Substitutions in a nanobody against RecX

The target is the bacterial regulatory protein RecX: MEAHLQYRRARERALRLLALRGRSRAELRKKLAERDFSKSVIDRVLENLGELGYLDDGAFAVNRARHLAVNRLYGNRKIEEQLREKGISREAAKEAVREVREEFPEREGIARYAARKLRGRSPRSLDKKDRLALARALQGKGYHLTLILDYLGTYEEGTLYDIE

The starting nanobody, numbered sequentially along the chain: QVQLQESGGGLVQPGGSLRLSCAASGSKFRVFASGWYRQTPGNQRELVATIINGDLIDYADSLKGRFTISRENAENTVYLQMNSLKPEDTAIYYCKYQYPSRSRGLFDYWGQGTQVTVSS

The predicted pose of the binder on its target:
Amino acid sequence: MEAHLQYRRARERALRLLALRGRSRAELRKKLAERDFSKSVIDRVLENLGELGYLDDGAFAVNRARHLAVNRLYGNRKIEEQLREKGISREAAKEAVREVREEFPEREGIARYAARKLRGRSPRSLDKKDRLALARALQGKGYHLTLILDYLGTYEEGTLYDIE
Amino acid sequence: QVQLQESGGGLVQPGGSLRLSCAASGSKFRVFASGWYRQTPGNQRELVATIINGDLIDYADSLKGRFTISRENAENTVYLQMNSLKPEDTAIYYCKYQYPSRSRGLFDYWGQGTQVTVSS
């Protein structure tokens, strides 16, 4: 068995993956396993790259969460879900989101998404059909319904119930 | 902290050549990877070429043979030689440098972008 050659091939693959974007250890392990590298070879690669400072799951989680919050305008539920898909623990995902939301509150993401969707029109100008469409779109971005309804209520003198 | 200086873009006729350069300064760490991405309106940035760890080179499949990436380590500069240019190569070209941080993994630094336009 040419274990040394397998290690070099796996390491090169990992480096190419990291050059495209940062990755969690779990994602990197999965990608290497898909190429049929053995567990022992993958373990050695991840250890080496970790020692070089190329891997940090905490930093990955925060950086990924910031991108999803600021650039993709996702709500907390969708951000946490995507971090979990990358092998980040539930607690680490919540902490990463909490850190990002100190500088970019979730309500601001709602406001930015709505402004983009409405192309400068006021939420107050929306009829019931368009309000429901906006709420559904925000829910699809991962915002919690309670926060969405609070945002929509800011632009209405009566309650949302009066419009129905 | 990390600063990137891009140059070399412009207008060129089909079949022509351009050489892009991107010099980086401001990091205490050895570069992990440096290279080029390109973007057309309405699309995501796509890889053009990158040099990783000083010796691994990765190209977009469609660009092999026409584009060549190289580095000058003494000047911390990455170059993209683009030959046999086609109208579909028209895009904004962004250089990217990646550096390890002391304790926070790899960080990406992007250039401002350089327009390359290939038209008759």
């Amino acid at each position: 068995m040419e274990a040394h050659l397998q290690y070099r091939r796996a390491r090169e693959r990992a480096l190419r993956l990291l050059a495209l974007r940062g990755r969690s250890r779990a994602e990197l392990r999965k990608k290497l396993a898909e190429r049929d590298f053995s567990k022992s070879v993958i373990d050695r690669v991840l250890e080496n790259l970790g020692e070089l400072g190329y891997l940090d799951d905490g930093a990955f989680a925060v950086n990924r969460a910031r991108h999803l919050a600021v650039n993709r305008l996702y709500g907390n539920r969708k951000i946490e879900e995507q971090l979990r898909e990358k092998g980040i623990s539930r607690e680490a995902a919540k902490e990463a989101v909490r850190e990002v939301r100190e500088e970019f509150p979730e309500r601001e993401g709602i406001a930015r998404y709505a402004a983009r969707k409405l192309r400068g029109r006021s939420p107050r100008s929306l009829d019931k059909k368009d309000r429901l469409a906006l709420a559904r779109a925000l829910q699809g971005k991962g915002y919690h319904l309670t926060l969405i309804l609070d945002y929509l209520g800011t632009y209405e003198e009566g309650t949302l119930y009066d419009i129905e | 902290q990390v600063q990137l200086q891009e140059s070399g873009g412009g207008l060129v006729q089909p079949g022509g050549s351009l050489r892009l350069s991107c010099a980086a300064s401001g990091s205490k760490f050895r570069v992990f990877a440096s290279g080029w991405y390109r973007q057309t309106p309405g699309n995501q940035r796509e890889l053009v070429a990158t040099i990783i760890n000083g010796d691994l080179i990765d190209y977009a499949d469609s660009l092999k043979g026409r584009f060549t990436i190289s580095r000058e380590n003494a000047e911390n500069t990455v170059y993209l030689q683009m030959n046999s240019l086609k109208p579909e190569d028209t895009a904004i070209y962004y250089c990217k440098y990646q550096y390890p941080s002391r304790s926070r993994g790899l960080f990406d630094y992007w250039g401002q972008g350089t327009q390359v336009t290939v038209s008759s």

All structures and binding effects here were inferred by computation rather than observed.

Round 1. N53->D replaced a CDR2 asparagine that only brushed the target's R11, L15 and Y54. The variant's affinity was estimated to be higher, and it became the parent sequence for further substitutions. The aspartate formed a salt bridge with R11, lay against L15 and hydrogen-bonded to Y54. Adding a negative charge beside an arginine probably outweighed the hydrogen bonds lost by binder Y37 and I57.

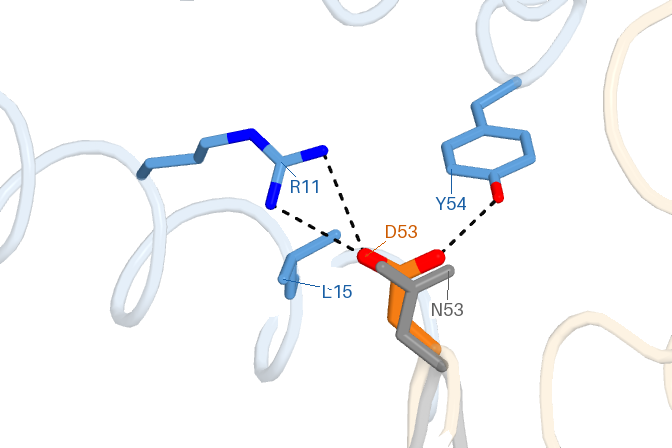
N53->D beside R11, L15 and Y54, with the old side chain (gray) overlaid on the new pose, the new one orange and target residues blue. Here and below, any dashes link polar atoms that lie close in one sampled model; the discussion ignores those that don't recur across predictions.

Round 2. I57->S changed a CDR2 residue that grazed target R16. Predicted affinity stayed about the same, and the parent sequence was kept. Serine hydrogen-bonded to R16 through its backbone, which needs no particular side chain.

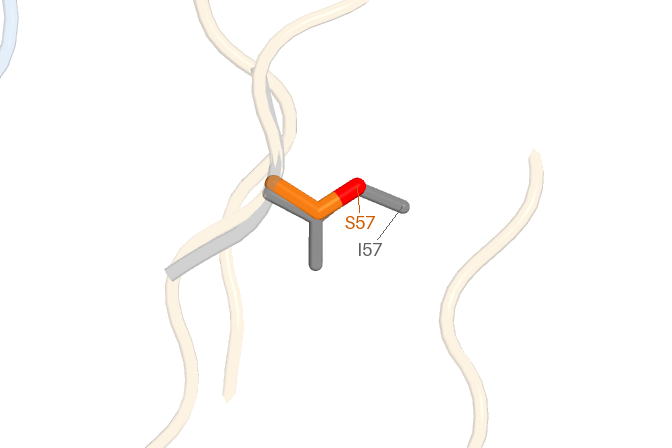
I57->S, with no target residue close enough to draw.

Round 3. F32->Y added a hydroxyl to the CDR1 ring resting against target L15, L18, A19 and Y54. For predicted binding this was strongly detrimental, and it was dropped. Tyrosine hydrogen-bonded to the L15 backbone, but both it and binder L106 lost contact with L18. This largely nonpolar patch probably had little room for a longer, more polar ring.

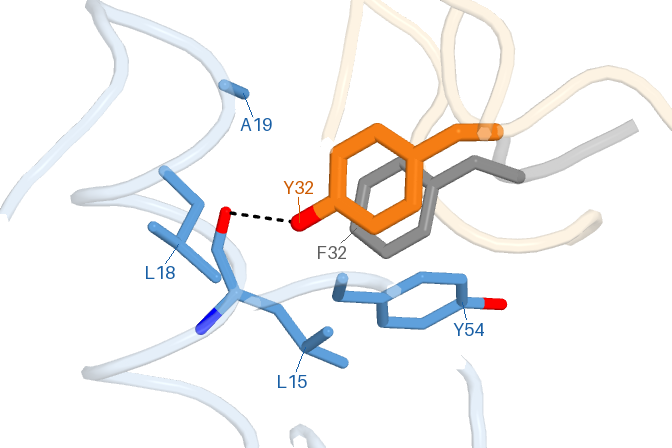
F32->Y among target L15, L18, A19 and Y54.

Round 4. D58->S + K96->D + S103->P altered a CDR2 salt bridge to target R16 and CDR3 contacts with the target's A19 backbone (from K96) and A92 and E95 (from S103). The modelled complex was far less stable, so the set was discarded. The pose shifted, S58 and D96 had no lasting contacts, and proline only skimmed target N63. Losing several polar anchors likely hurt, though their shares could not be separated.

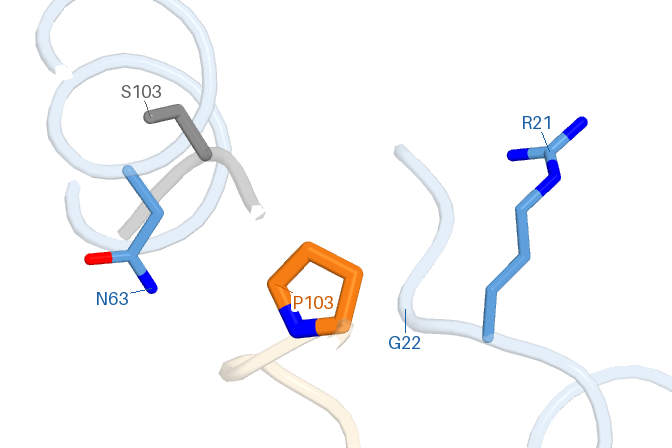
S103->P near target R21, G22 and N63, with the old binder overlaid on the new pose.

Round 5. I57->R put a long, positive side chain where isoleucine grazed target R16. The target was predicted to be engaged about as well as by the parent sequence, which stayed. Arginine made equally little contact, suggesting that this side chain lay outside the interface.

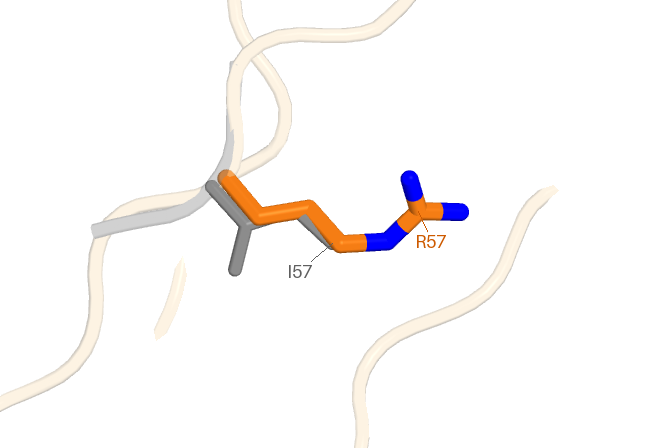
I57->R, with no target residue near enough to show.

Round 6. F32->I + D53->A + L56->F changed the ring on the target's nonpolar patch, the partner of target R11, and a CDR2 leucine lying against target E12, L15 and R16. The binder was predicted to bind far worse, and the set was dropped. It could not be placed reliably, so contacts offered no explanation.

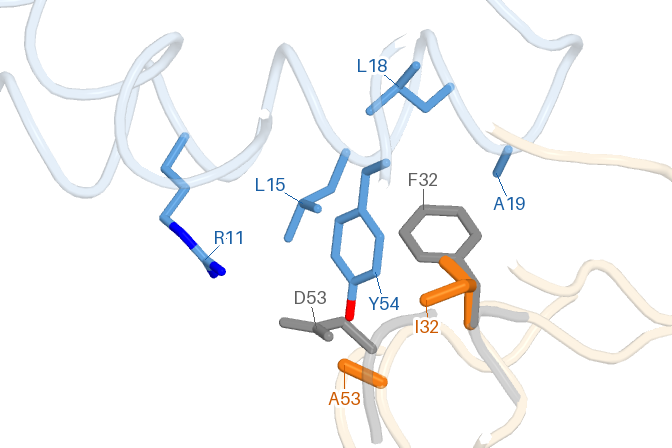
F32->I and D53->A overlaid on the earlier pose, near target R11, L15, L18, A19 and Y54.

Round 7. L56->W enlarged the leucine touching target E12, L15 and R16. Estimated affinity was lower than that of the parent sequence, so leucine stayed. Tryptophan retained only R16, and binder I52 lost its own contact with that arginine. The indole was probably too bulky to sit along the helix.

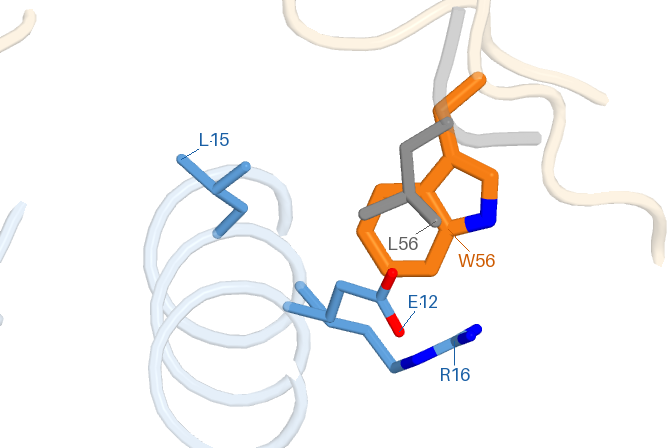
L56->W beside target E12, L15 and R16.

Round 8. I52->A trimmed a CDR2 side chain nestled against target L15, R16 and A19. Predicted affinity went down, and isoleucine was retained. Alanine scarcely reached A19, and binder D53 lost its salt bridge. New contacts from binder A33 and L47 apparently could not replace isoleucine's hydrophobic coverage.

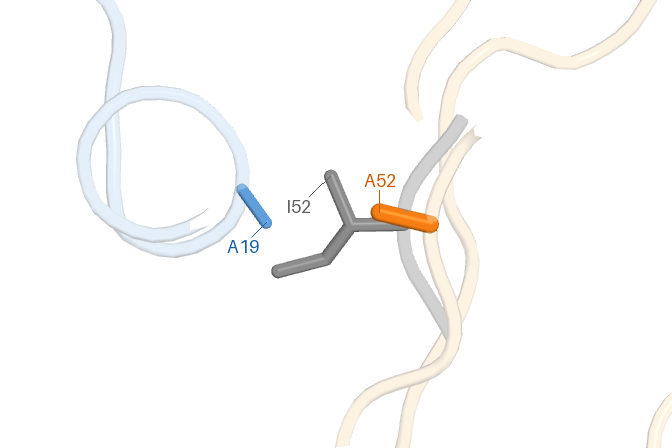
I52->A near target A19, with the old binder overlaid on the new pose.

Round 9. I57->V shortened the residue grazing target R16 by one carbon. For predicted binding this was neutral, leaving the parent sequence unchanged. Valine was just as peripheral, in keeping with the tolerance for serine and arginine.

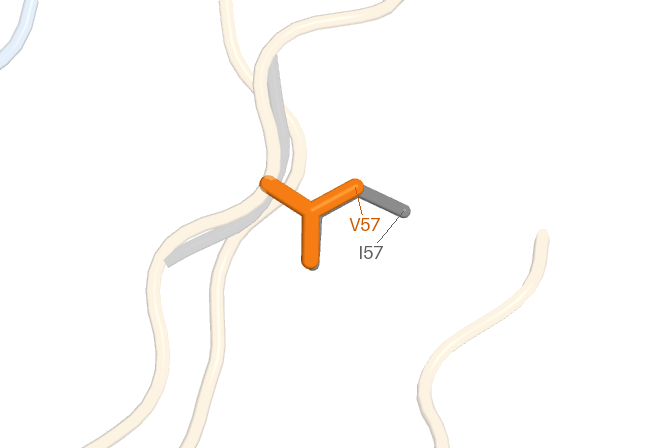
I57->V, with no target residue within drawing range.

Round 10. D53->F + L56->N + R104->T replaced the partner of target R11, the leucine along that same helix, and a CDR3 arginine loosely adjoining target L55, D56 and G58. The complex was predicted to be far less stable, and the set was rejected. No dependable pose emerged. Removing both a charge pair and a hydrophobic contact was a plausible but unconfirmed cause.

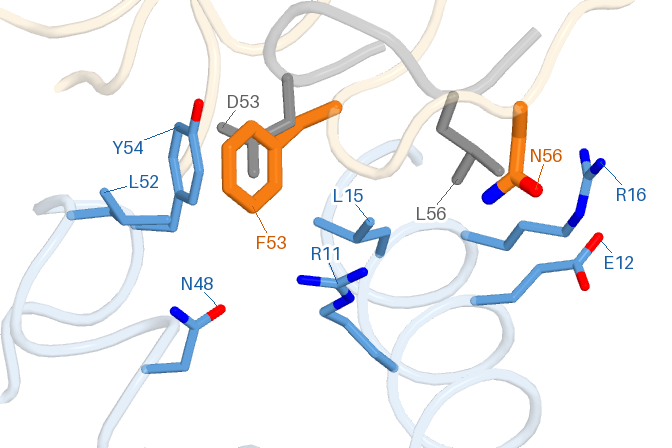
D53->F and L56->N near target residues including R11, E12, L15, R16 and Y54.

Round 11. F32->V + L56->R + S103->Y changed two residues contacting target L15, plus the serine touching target A92 and E95. Predicted engagement was far worse than with the parent sequence, which was kept. The placement was too uncertain to interpret, although an arginine near target R16 might have been repelled.

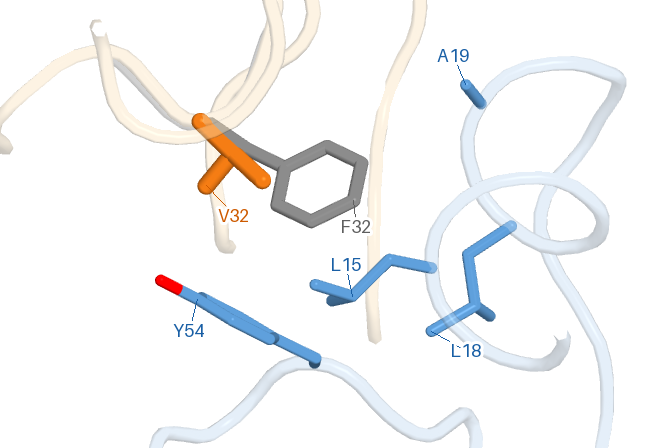
F32->V overlaid on the earlier pose, beside target L15, L18, A19 and Y54.

Round 12. S103->N replaced the CDR3 serine that touched target A92 and hydrogen-bonded to E95. The binder was expected to bind worse, so serine stayed. Asparagine lost both contacts and merely skirted target A59, while binder L106 came away from target L18. The small serine may have let the loop settle more closely.

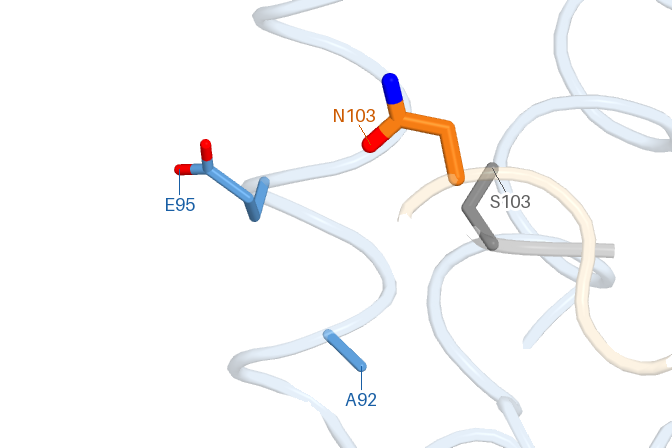
S103->N with target A92 and E95.

Round 13. F32->V + S101->H + S103->L altered the ring on the nonpolar patch, a CDR3 serine brushing target G53, and the serine at target A92 and E95. Affinity was estimated to be lower, and the set was dropped. Valine kept only target Y54, histidine found no stable partner, and leucine hardly reached target A59. Binder R104 also approached target R66, so charge repulsion may have contributed.

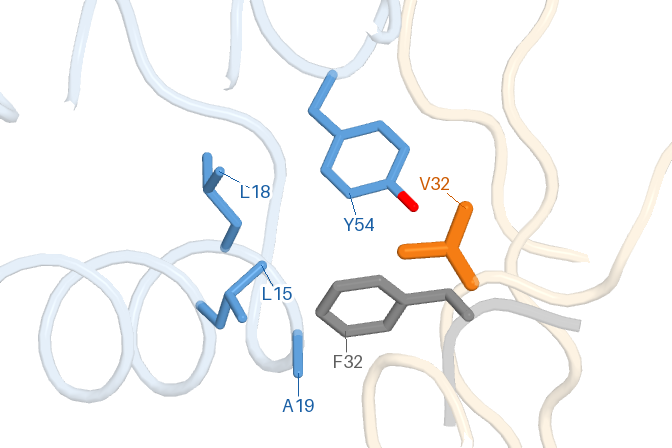
F32->V beside target L15, L18, A19 and Y54.

Round 14. P100->F + R104->G + G105->V reworked CDR3, where proline leaned on target Y54, arginine made glancing contacts, and glycine shared a backbone hydrogen bond with target L55. Predicted affinity fell sharply, so the parent sequence stood. Phenylalanine kept Y54, but the L55 bond disappeared, as did those from binder K96 and Q98 to the target backbone. The loop was probably distorted, perhaps because valine cannot adopt all of glycine's conformations.

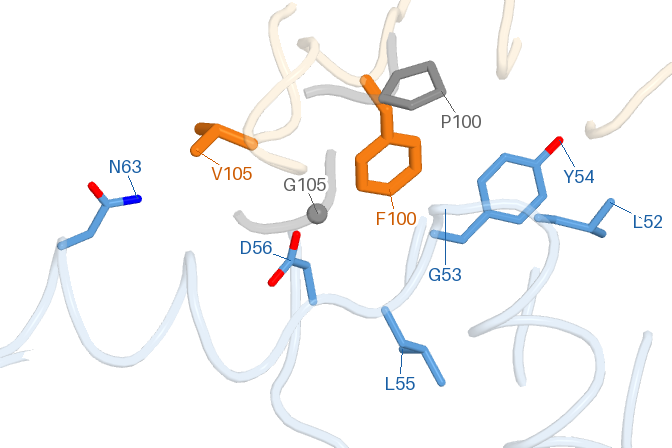
P100->F and G105->V near target residues including G53, Y54, L55 and N63.

Round 15. F29->Y + F32->T + P100->V changed a CDR1 residue without lasting contacts, the ring on target L15, L18, A19 and Y54, and the proline against Y54. The set was beneficial for predicted binding and became the parent sequence. Y29 still lacked a partner, T32 kept only Y54, and V100 covered target G53 and Y54. The pose shifted, bringing binder A33 against target A19 and framework Y37 and L47 against target L20, while binder D53 lost its salt bridge. This repacking may explain the gain, but no single substitution could be credited.

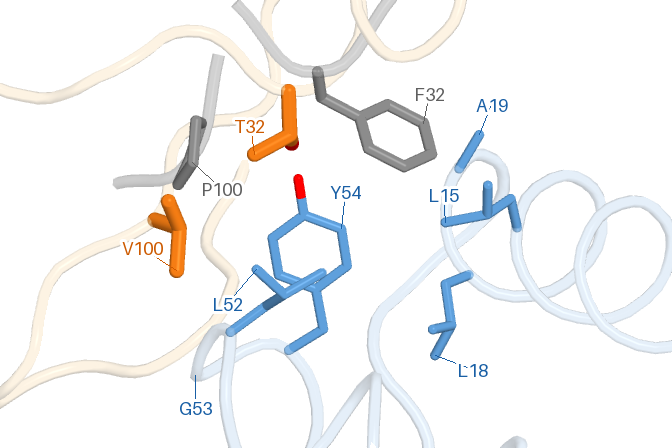
F32->T and P100->V near target L15, L18, A19, L52, G53 and Y54.

Round 16. D108->F replaced a CDR3 aspartate at the fringe of target L20 and R21. The modelled complex was less stable, and aspartate was retained. Phenylalanine lay against R21, but the binder's A33 and L47 contacts vanished, along with its L106 backbone bond to target N63. The ring probably nudged the binder out of its closer fit.

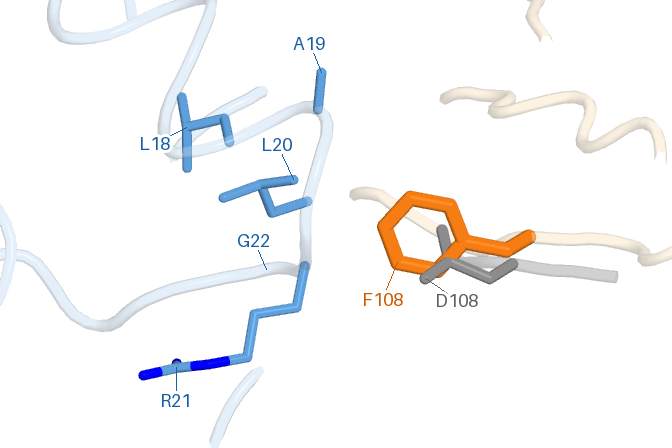
D108->F near target L18, A19, L20, R21 and G22.

The best design came from round 15 and carried F29->Y + F32->T + N53->D + P100->V. It was predicted to bind far better than the starting nanobody, with a confidently modelled interface.

Its sequence: QVQLQESGGGLVQPGGSLRLSCAASGSKYRVTASGWYRQTPGNQRELVATIIDGDLIDYADSLKGRFTISRENAENTVYLQMNSLKPEDTAIYYCKYQYVSRSRGLFDYWGQGTQVTVSS

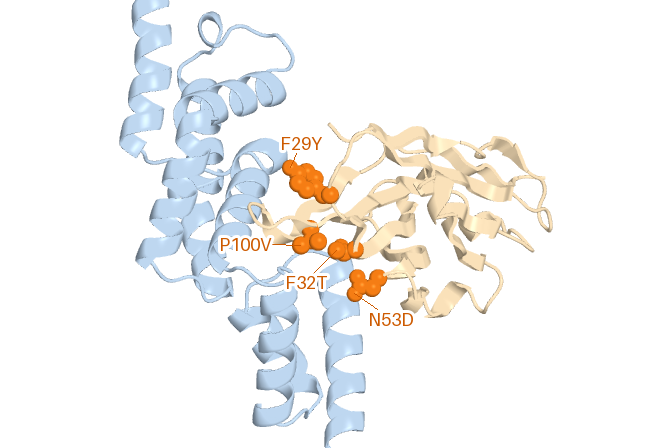
The final complex, with the target pale blue, the binder pale orange and side chains differing from the start as orange spheres.

The predictions favor hydrophobic coverage of the target helix running from E12 to L20. On the binder, that means medium aliphatic residues at I52 and L56, supported by A33, Y37, L47 and L106. Target Y54 is a second focus, surrounded by binder T32, V100 and L106 and hydrogen-bonded by R30 and D53. Aspartate is favored over asparagine at binder position 53, although its salt bridge did not survive into the final pose.

The modelled polar anchors are also worth keeping: binder D58 pairs with target R16, K96 and Q98 donate hydrogen bonds to the target's L18 to L20 backbone, and the CDR3 backbone holds target N63. Binder position 57 tolerates varied side chains, and position 32 need not be aromatic, at least alongside Y29 and V100. The predictions disfavor shrinking I52, replacing S103 with asparagine, and adding bulk as Y32, W56 or F108.